The starting design is a 66-residue helical minibinder set against a GNAT-family acetyltransferase from Methylobacter.

Target sequence: MMALSIAKAEKQDAEQIAALANAAYRGESSKQGWTTEADLLAGRRTETEEILRLIATDDSMFLLCKDGAELVGSVHLQKQADLVCLGMLAVRPSLQGRGVGKQLLLAAELAAQETWDVGKSVMTRHRMQA

Starting binder sequence: MTREELIKAFEEFKEEARAELAKDGSEEVKRELIYELFDYVERFQGDPELRKLFPKMDAMFDEIKQ

A model of the two together, with the target as the first chain:
């Protein structure tokens, strides 16, 4: 039985977030180079530096889902005016399809309301730029 | 499930979602459909070929939210 907990990421979490995203999207080096910057959607690796920048950005946060001490899921939230953009949903491959994503989305709605006082139904999805 | 089975399931989900929205466009129905859509995001994210369909998932997200 999973004992899931969800919390806002801090800067020390950035390396684990990058590793989770790369594992979930199976990011690999590409000989073709990546030109689209939904990087994870195109199979590009994300780097710890990019995650650190997003954690440090105002109106930007990651939510982490852990099973005990193990990071099993994450999602990025970005407030843009009256919208909250969701991106970089990542769930550890062995746990995909088991409700981790749903738990993160529920938490994202609550966190957005608490942090940015945005109304329901303003959530949207956006691409992550490299 | 095979890649082809997942694609078929996603197409069927989209048609079922449209039918549900036509019957009941409440915020609760929209929320549940978005959760189910993100289950497909979860299932597709690890396959480079399935990820090519993410623009269709973005479009379906927008359909549900409108």
């Amino acid at each position: 039985m999973m004992a899931l907990s969800i919390a806002k990421a801090e800067k020390q979490d950035a390396e684990q977030i990058a590793a989770l995203a790369n594992a979930a999207y199976r990011g690999e080096s590409s000989k073709q180079g990546w030109t689209t910057e939904a990087d994870l959607l195109a199979g590009r690796r994300t780097e710890t530096e990019e995650i650190l920048r997003l954690i440090a950005t105002d109106d930007s946060m990651f939510l982490l889902c852990k099973d005990g001490a193990e990071l099993v899921g994450s999602v990025h939230l970005q407030k843009q005016a009256d919208l909250v953009c969701l991106g970089m949903l990542a769930v550890r491959p062995s746990l995909q399809g088991r409700g981790v994503g749903k738990q993160l989305l529920l938490a994202a709605e609550l966190a957005a309301q608490e942090t940015w006082d945005v109304g329901k139904s303003v959530m949207t999805r956006h691409r992550m730029q490299a | 499930m095979t890649r082809e089975e997942l694609i078929k399931a996603f197409e069927e989900f989209k048609e079922e979602a449209r039918a549900e929205l036509a019957k009941d466009g409440s915020e609760e129905v929209k929320r549940e459909l978005i959760y189910e859509l993100f289950d497909y995001v979860e299932r597709f994210q690890g396959d480079p070929e399935l990820r090519k369909l993410f623009p269709k998932m973005d479009a379906m997200f927008d359909e549900i939210k409108q």

The binder's second helix supplies most of the interface. Its Arg31, Tyr35 and Phe38 lie along the target helix running from Val100 to Glu109, while its Glu42 and Gln45 hydrogen-bond to the loop leading into that helix. From the binder's third helix, Arg51 reaches target Tyr25, and Phe61 rests on the target strand at Met123 and Thr124. Every structure and effect described here comes from computational prediction, not from measurement. All swaps are in the binder.

## Variant 1: positions 35 and 46

Tyr35Leu replaces a ring lying against target Lys102, Leu105 and Leu106. Gly46Ser adds a side chain in a binder loop that only grazes target Ala24 and Arg26. The variant ranks far higher than the start and becomes the current lead. Leu35 touches only target Leu105, while Ser46 hydrogen-bonds to target Gln96 and the Ala24 backbone. Elsewhere, binder Asp62 gains a salt bridge to target Arg127. The serine's bonds plausibly anchor the loop, though neither swap is tested alone.

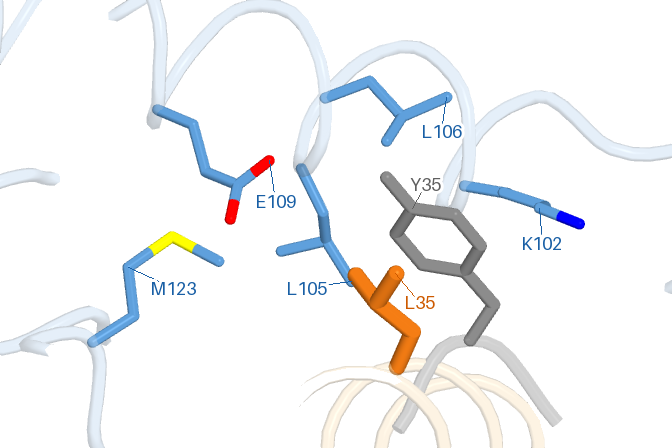
Tyr35Leu beside target Lys102, Leu105 and Leu106, with the old side chain gray, the new one orange and target residues blue. The close-ups each come from a single predicted structure, whose polar contacts are dashed; the discussion ignores those that don't recur across predictions.

## Variant 2: positions 35 and 41

Leu35Tyr restores the ring beside target Leu105, and Val41Ile enlarges a residue just brushing target Leu89 and Arg125. The result is a large predicted loss, so the lead stands. Tyr35 regains its earlier contacts and hydrogen-bonds to target Glu109, and Ile41 meets target Leu89 and His126. Binder Phe38, however, loses target Arg125. Added bulk may disturb neighboring packing, but which swap is responsible is unclear.

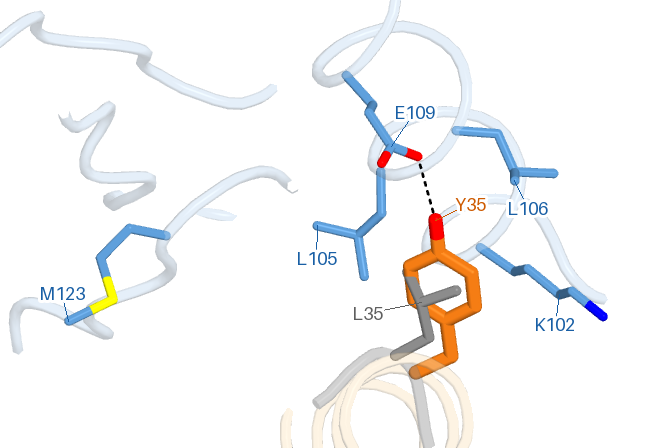
Leu35Tyr near target Lys102, Leu105, Leu106 and Glu109.

## Variant 3: positions 31 and 43

Arg31Thr removes a salt bridge to target Glu109, and Arg43Ile replaces a residue at the fringe of target Gln96. Predicted binding is sharply reduced, and both swaps are dropped. The binder can no longer be placed reliably. Threonine lacks the reach and charge to pair with the glutamate, one possible cause.

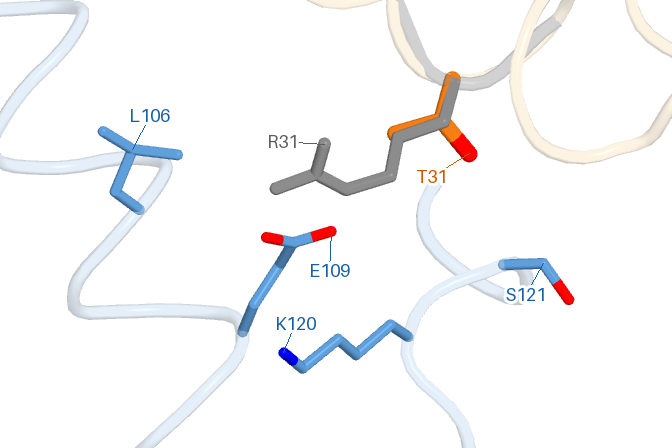
Arg31Thr, laid onto the earlier design's pose, near target Leu106 and Glu109.

## Variant 4: positions 35, 45 and 65

Leu35Ala trims the contact with target Leu105, and Lys65His changes a residue bonded to the target's Ser121 backbone. Gln45Asp shortens a side chain that lies against target Ala24 and Tyr25 and hydrogen-bonds to Gln96 and the backbone of Leu89 and Val91. The variant ranks far lower and is set aside. Its placement is uncertain. Aspartate cannot donate hydrogen bonds as the amide does, which may matter.

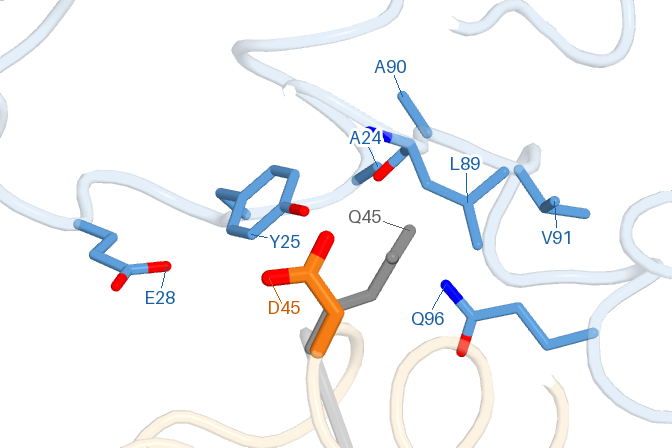
Gln45Asp, laid onto the earlier design's pose, among target Tyr25, Leu89, Val91 and Gln96.

## Variant 5: positions 45 and 65

Gln45Tyr puts a ring in place of the amide bonded to the target loop, and Lys65Gln alters the partner of target Ser121. The pair is predicted to be strongly deleterious and is not kept. No dependable binding mode emerges, perhaps because tyrosine is too large for the glutamine's niche.

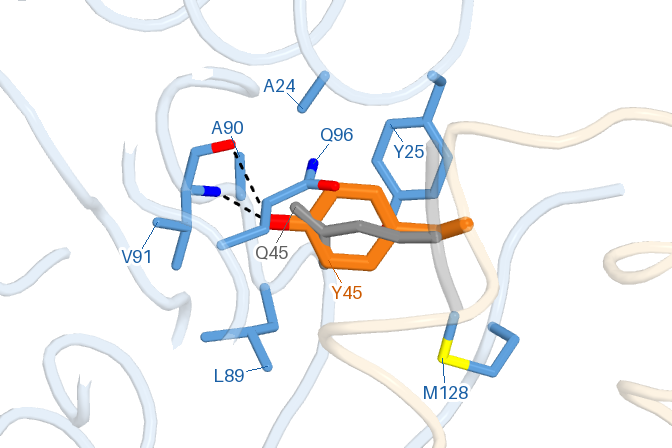
Gln45Tyr near target Ala24, Tyr25, Leu89 and Gln96.

## Variant 6: positions 35, 42 and 54

Leu35Arg brings charge next to target Leu105, and Phe54Leu removes a ring resting on target Tyr25 and Arg125. Glu42Asp shortens a residue that contacts target Val91 and Gln96 and hydrogen-bonds to the backbone of Gly97 and Gly101. This combination ranks much worse and is discarded. The model cannot settle on a pose. Backbone NH groups near the start of a helix suit a carboxylate, and aspartate may fall short of them, though the other swaps could also contribute.

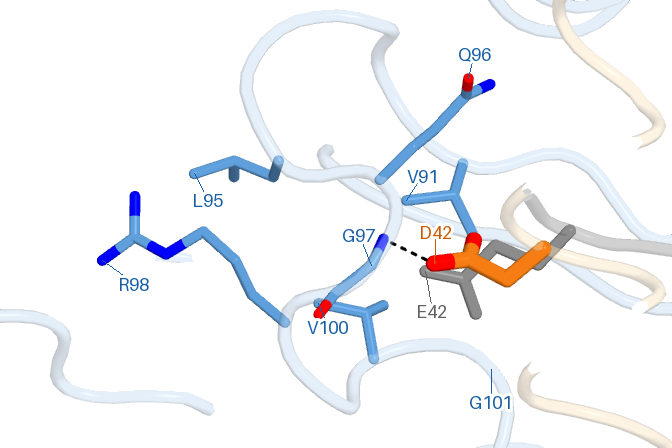
Glu42Asp beside target Val91, Gln96, Gly97 and Gly101.

## Variant 7: positions 42, 45 and 54

Glu42Tyr and Gln45Arg replace the residues gripping the target loop's backbone, while Phe54His changes the ring against target Tyr25 and Arg125. A large predicted loss follows, leaving the lead in place. With no trustworthy pose, one can only infer that the bulkier side chains fail to reproduce the backbone bonds.

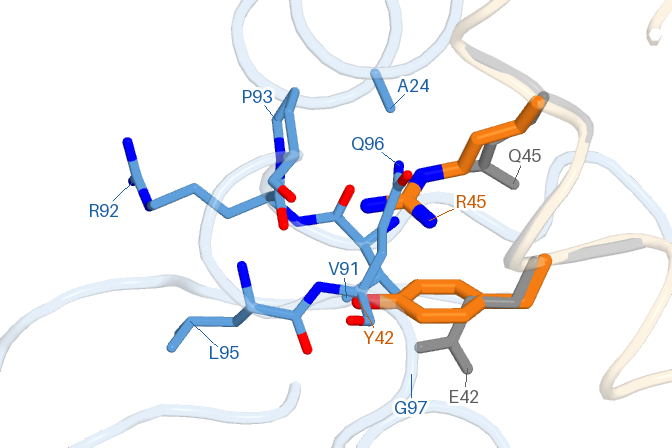
Glu42Tyr and Gln45Arg, laid onto the earlier design's pose, near target Ala24, Val91, Gln96 and Gly97.

## Variant 8: positions 27 and 45

Glu27Arg reverses a charge that skims target Ser121, and Gln45His alters the link to target Leu89, Val91 and Gln96. The variant ranks well below the lead and is dropped. Arg27 finds no lasting partner. His45 keeps the bond to the target's Val91 backbone but loses those to Leu89 and Gln96, suggesting that its ring only partly imitates the amide.

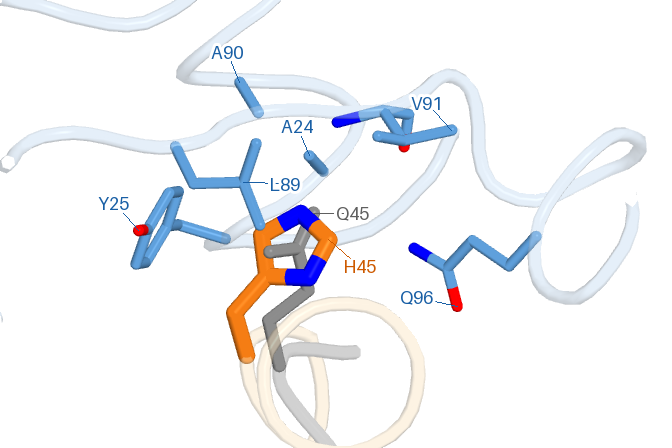
Gln45His among target Tyr25, Ala90, Val91 and Gln96.

## Variant 9: positions 38 and 41

Phe38Val shrinks a residue nestled against target Leu86, Leu105 and Arg125, and Val41Ala trims one with slight contact to target Leu89 and Arg125. Predicted binding is greatly reduced, and neither swap is retained. The binder shifts, with Val38 meeting target Gly101 and Leu105 and Ala41 meeting target Met128. Binder Ser46 loses its bond to target Ala24, and binder Asp58 its salt bridge to target Arg125. The smaller side chains probably let the helix slip.

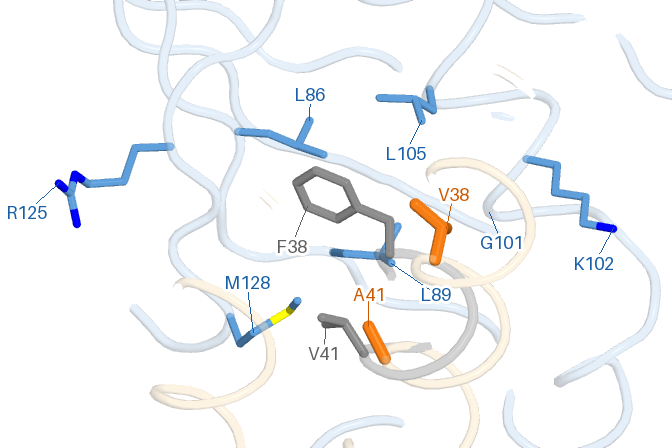
Phe38Val and Val41Ala near target Leu86, Gly101, Leu105, Arg125 and Met128.

## Variant 10: positions 34 and 51

Ile34Tyr enlarges a residue at the edge of target Met123. Arg51Met replaces one that leans on target Tyr25 and hydrogen-bonds to its backbone. The variant ranks much lower, and the lead is unchanged. Tyr34 contacts target Met123 and Thr124 and bonds to the Met123 backbone, but binder Lys65 loses target Ser121. Met51 leaves target Tyr25 for Leu41, likely because it has no side-chain donor.

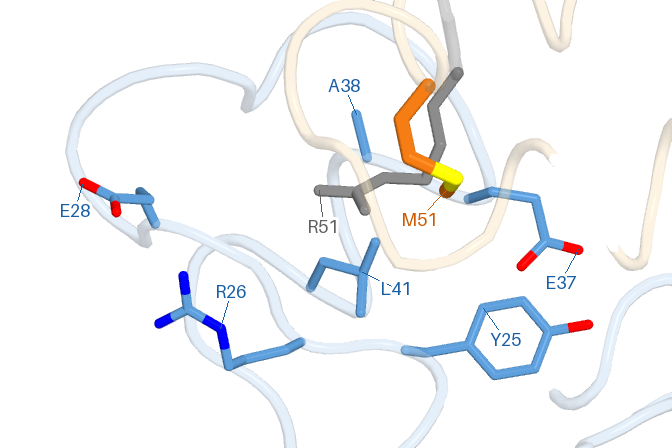
Arg51Met near target Tyr25 and Leu41.

## Variant 11: positions 38 and 45

Phe38His makes the ring beside target Leu86 and Leu105 polar, and Gln45Phe makes the target loop's bonding partner nonpolar. Together they are predicted to be highly deleterious and are left behind. The binder's position is unresolved. Each swap plausibly mismatches the polarity of its surroundings.

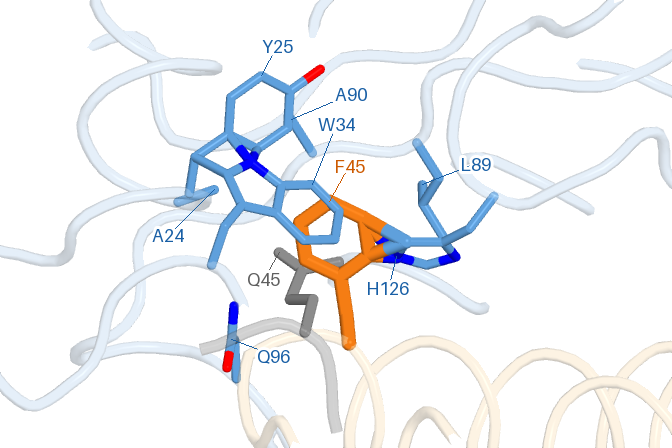
Gln45Phe near target Ala24, Tyr25, Leu89 and Gln96.

## Variant 12: positions 38 and 51

Phe38Ile replaces the ring against target Leu86, Leu105 and Arg125, and Arg51Lys changes the cation at target Tyr25. The variant ranks far worse and goes no further. Lys51 preserves the arginine's contacts, whereas Ile38 touches only target Gly101, and binder Ser46 and Asp58 again lose their bonds to target Ala24 and Arg125. The contacts point toward the missing ring as the likelier cause.

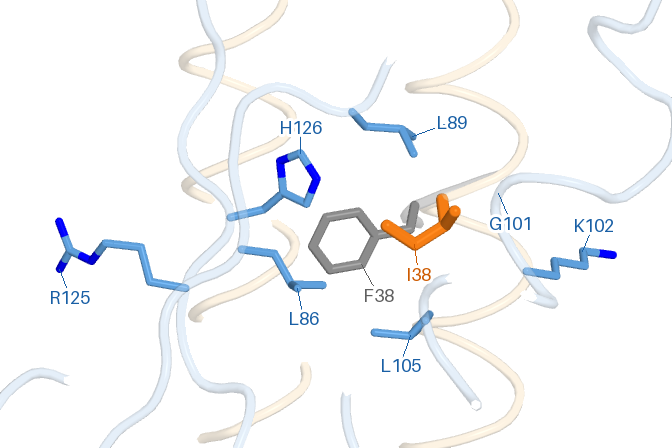
Phe38Ile near target Leu86, Gly101, Leu105 and Arg125.

## Variant 13: positions 38 and 46

Phe38Tyr adds a hydroxyl beside target Leu86 and Leu105, while Ser46Gly removes the one bonded to target Ala24 and Gln96. The predicted loss is large, so the lead keeps both residues. Tyr38 holds target Leu105 and Arg125 but loses Leu86, and Gly46 forms neither of the serine's bonds. This fits a useful role for Ser46, although a hydroxyl in a greasy site could also be costly.

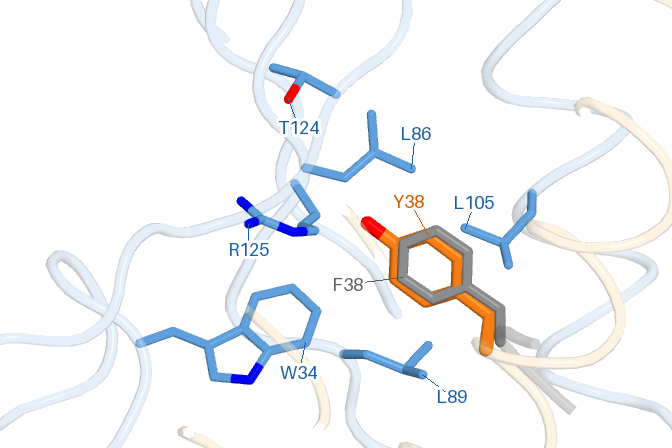
Phe38Tyr near target Leu86, Leu105 and Arg125.

## Variant 14: positions 38 and 54

Phe38Leu puts an aliphatic side chain against target Leu86, Leu105 and Arg125, and Phe54Tyr extends the ring at target Tyr25 and Arg125. Conservative as they look, the swaps rank far lower and are dropped. No convincing complex is predicted. Shape may matter here as much as hydrophobicity.

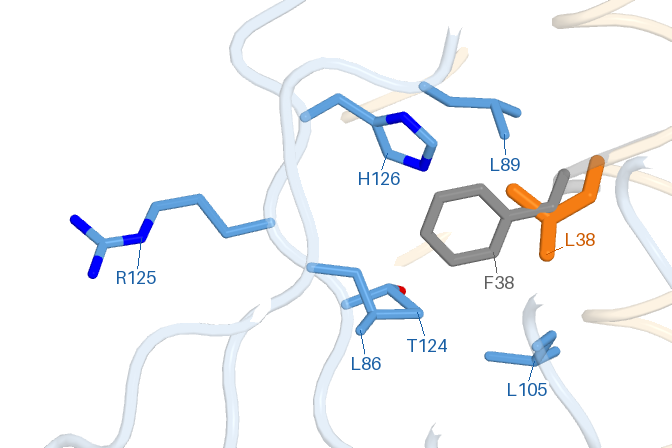
Phe38Leu near target Leu86, Leu105 and Arg125.

## Variant 15: positions 31 and 43

Arg31Leu removes the charge paired with target Glu109, and Arg43Leu removes the one near target Gln96. Predicted binding is steeply reduced, and the lead carries on. The pose is again indeterminate. As in variant 3, the lost salt bridge is a reasonable suspect, but the two arginines are never changed separately.

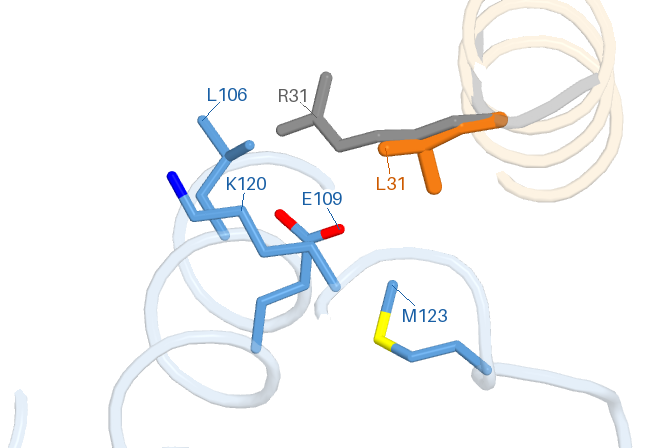
Arg31Leu, laid onto the earlier design's pose, near target Leu106 and Glu109.

## Variant 16: positions 35, 48 and 65

Leu35Tyr returns the ring to target Leu105, Pro48Ala changes a residue with no regular target partner, and Lys65Asn shortens the one bonded to target Ser121. The variant ranks higher and becomes the current lead. Tyr35 spreads across target Lys102, Leu105, Leu106, Glu109 and Met123, hydrogen-bonding to Glu109 and the Leu105 backbone. Asn65 contacts target Val122 and bonds to the Met123 backbone. Ala48 stays clear of the target, and binder Asp62 loses its salt bridge.

The broader contacts may explain the gain, though no swap is isolated. Since Tyr35 also appears in variant 2, that loss seems to depend on its context, including Ile41.

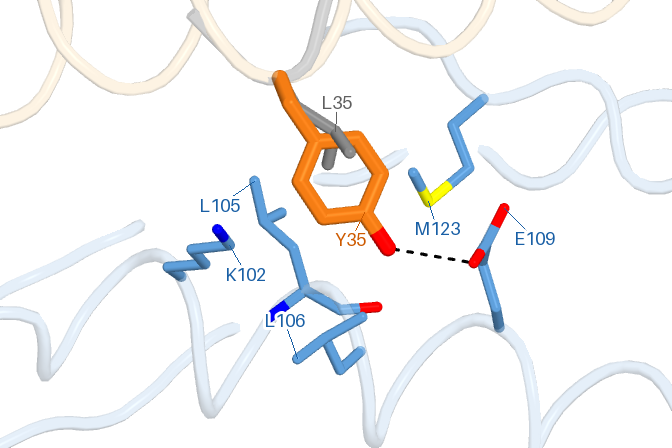
Leu35Tyr among target Lys102, Leu105, Leu106, Glu109 and Met123.

## Variant 17: positions 42 and 58

Glu42Leu removes the carboxylate bonded to the target's Gly97 and Gly101 backbone, and Asp58Thr removes the one bridging target Arg125 and Arg127. The variant ranks much worse than the new lead and is discarded. It has no reliable placement, probably because neither replacement offers the charge that these sites suit.

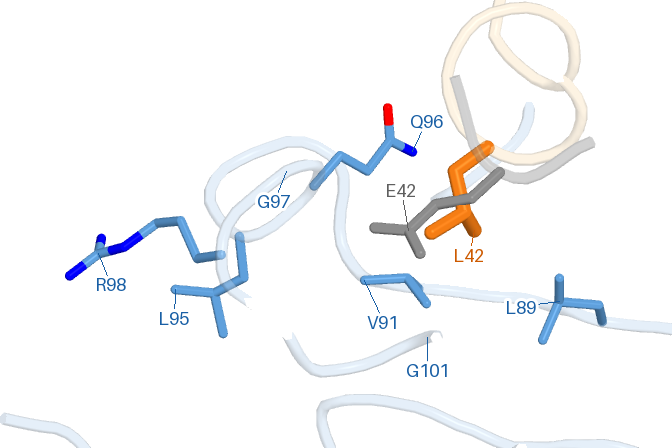
Glu42Leu beside target Val91, Gln96, Gly97 and Gly101.

## Variant 18: positions 46 and 51

Ser46Arg enlarges the residue bonded to target Ala24 and Gln96, and Arg51Val shortens the one holding target Tyr25. The outcome is a large predicted loss, and neither is carried forward. Arg46 lies against target Pro93 and Gln96 without the serine's bonds, and Val51 loses touch with the target. Binder Glu42 also loses its backbone bonds, suggesting that these polar anchors support one another.

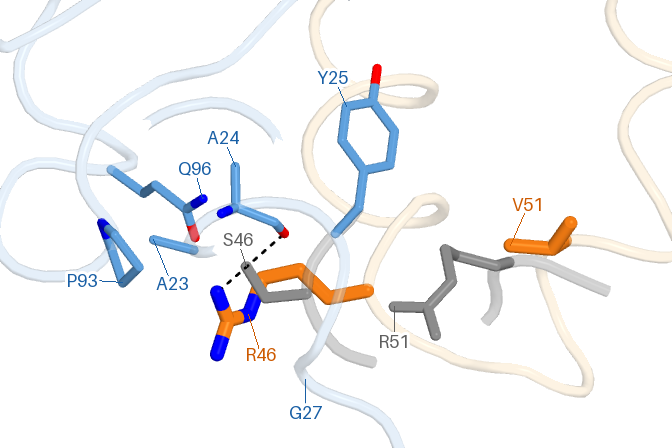
Ser46Arg and Arg51Val near target Ala24, Tyr25, Pro93 and Gln96.

## Variant 19: positions 14 and 62

Lys14Val changes the binder's first helix and Asp62Glu its third, and neither old residue now contacts the target consistently. Predicted binding is improved, and the variant takes the lead. Val14 remains away from the target, and Glu62 only brushes target Arg127. A longer acid might favor that arginine, but the contacts do not really explain the gain.

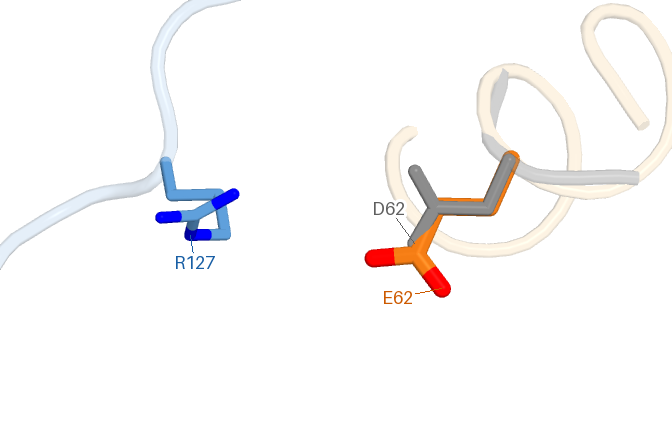
Asp62Glu near target Arg127.

## What the target favors

Variant 19 is the best design overall, ranking far above the start with a confidently predicted interface. It carries Lys14Val, Gly46Ser, Pro48Ala, Asp62Glu and Lys65Asn, with position 35 back to tyrosine.

Final binder sequence: MTREELIKAFEEFVEEARAELAKDGSEEVKRELIYELFDYVERFQSDAELRKLFPKMDAMFEEINQ

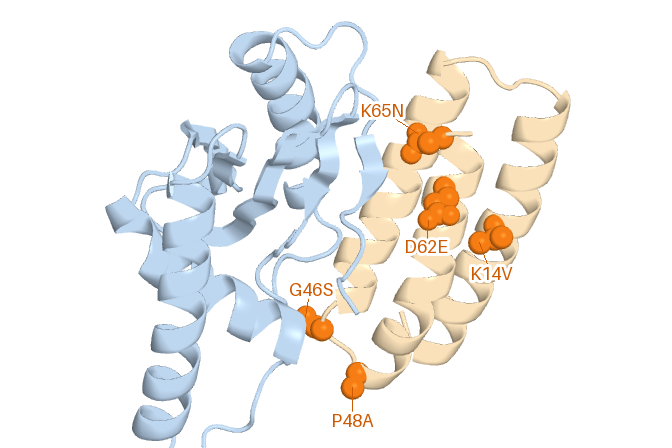
The whole final complex, with the target pale blue, the binder pale orange and side chains that differ from the start as orange spheres.

The predictions favor a binder with closely fitted polar anchors beside a hydrophobic patch. Its Glu42 presents a carboxylate to the target's Gly97 and Gly101 backbone, Gln45 an amide to the Leu89 and Val91 backbone, and Ser46 a small hydroxyl to Ala24 and Gln96. Binder Phe38 fits against target Leu86, Leu105 and Arg125, while position 35 covers target Leu105 with leucine or, more broadly, tyrosine.

Around this core, the favored design pairs its Arg31 with target Glu109 and its Asp58 with target Arg125. Its Arg51 and Phe54 hold target Tyr25, and its Asn65 bonds to the target's Met123 backbone.

The predictions argue against resizing the anchors at binder positions 42, 45 and 46 or making them nonpolar, replacing Phe38 even with a close relative, and stripping the charged side chains that meet the target. Because every variant combines swaps, these preferences are inferences, best supported where different replacements at one position repeatedly accompany a predicted loss.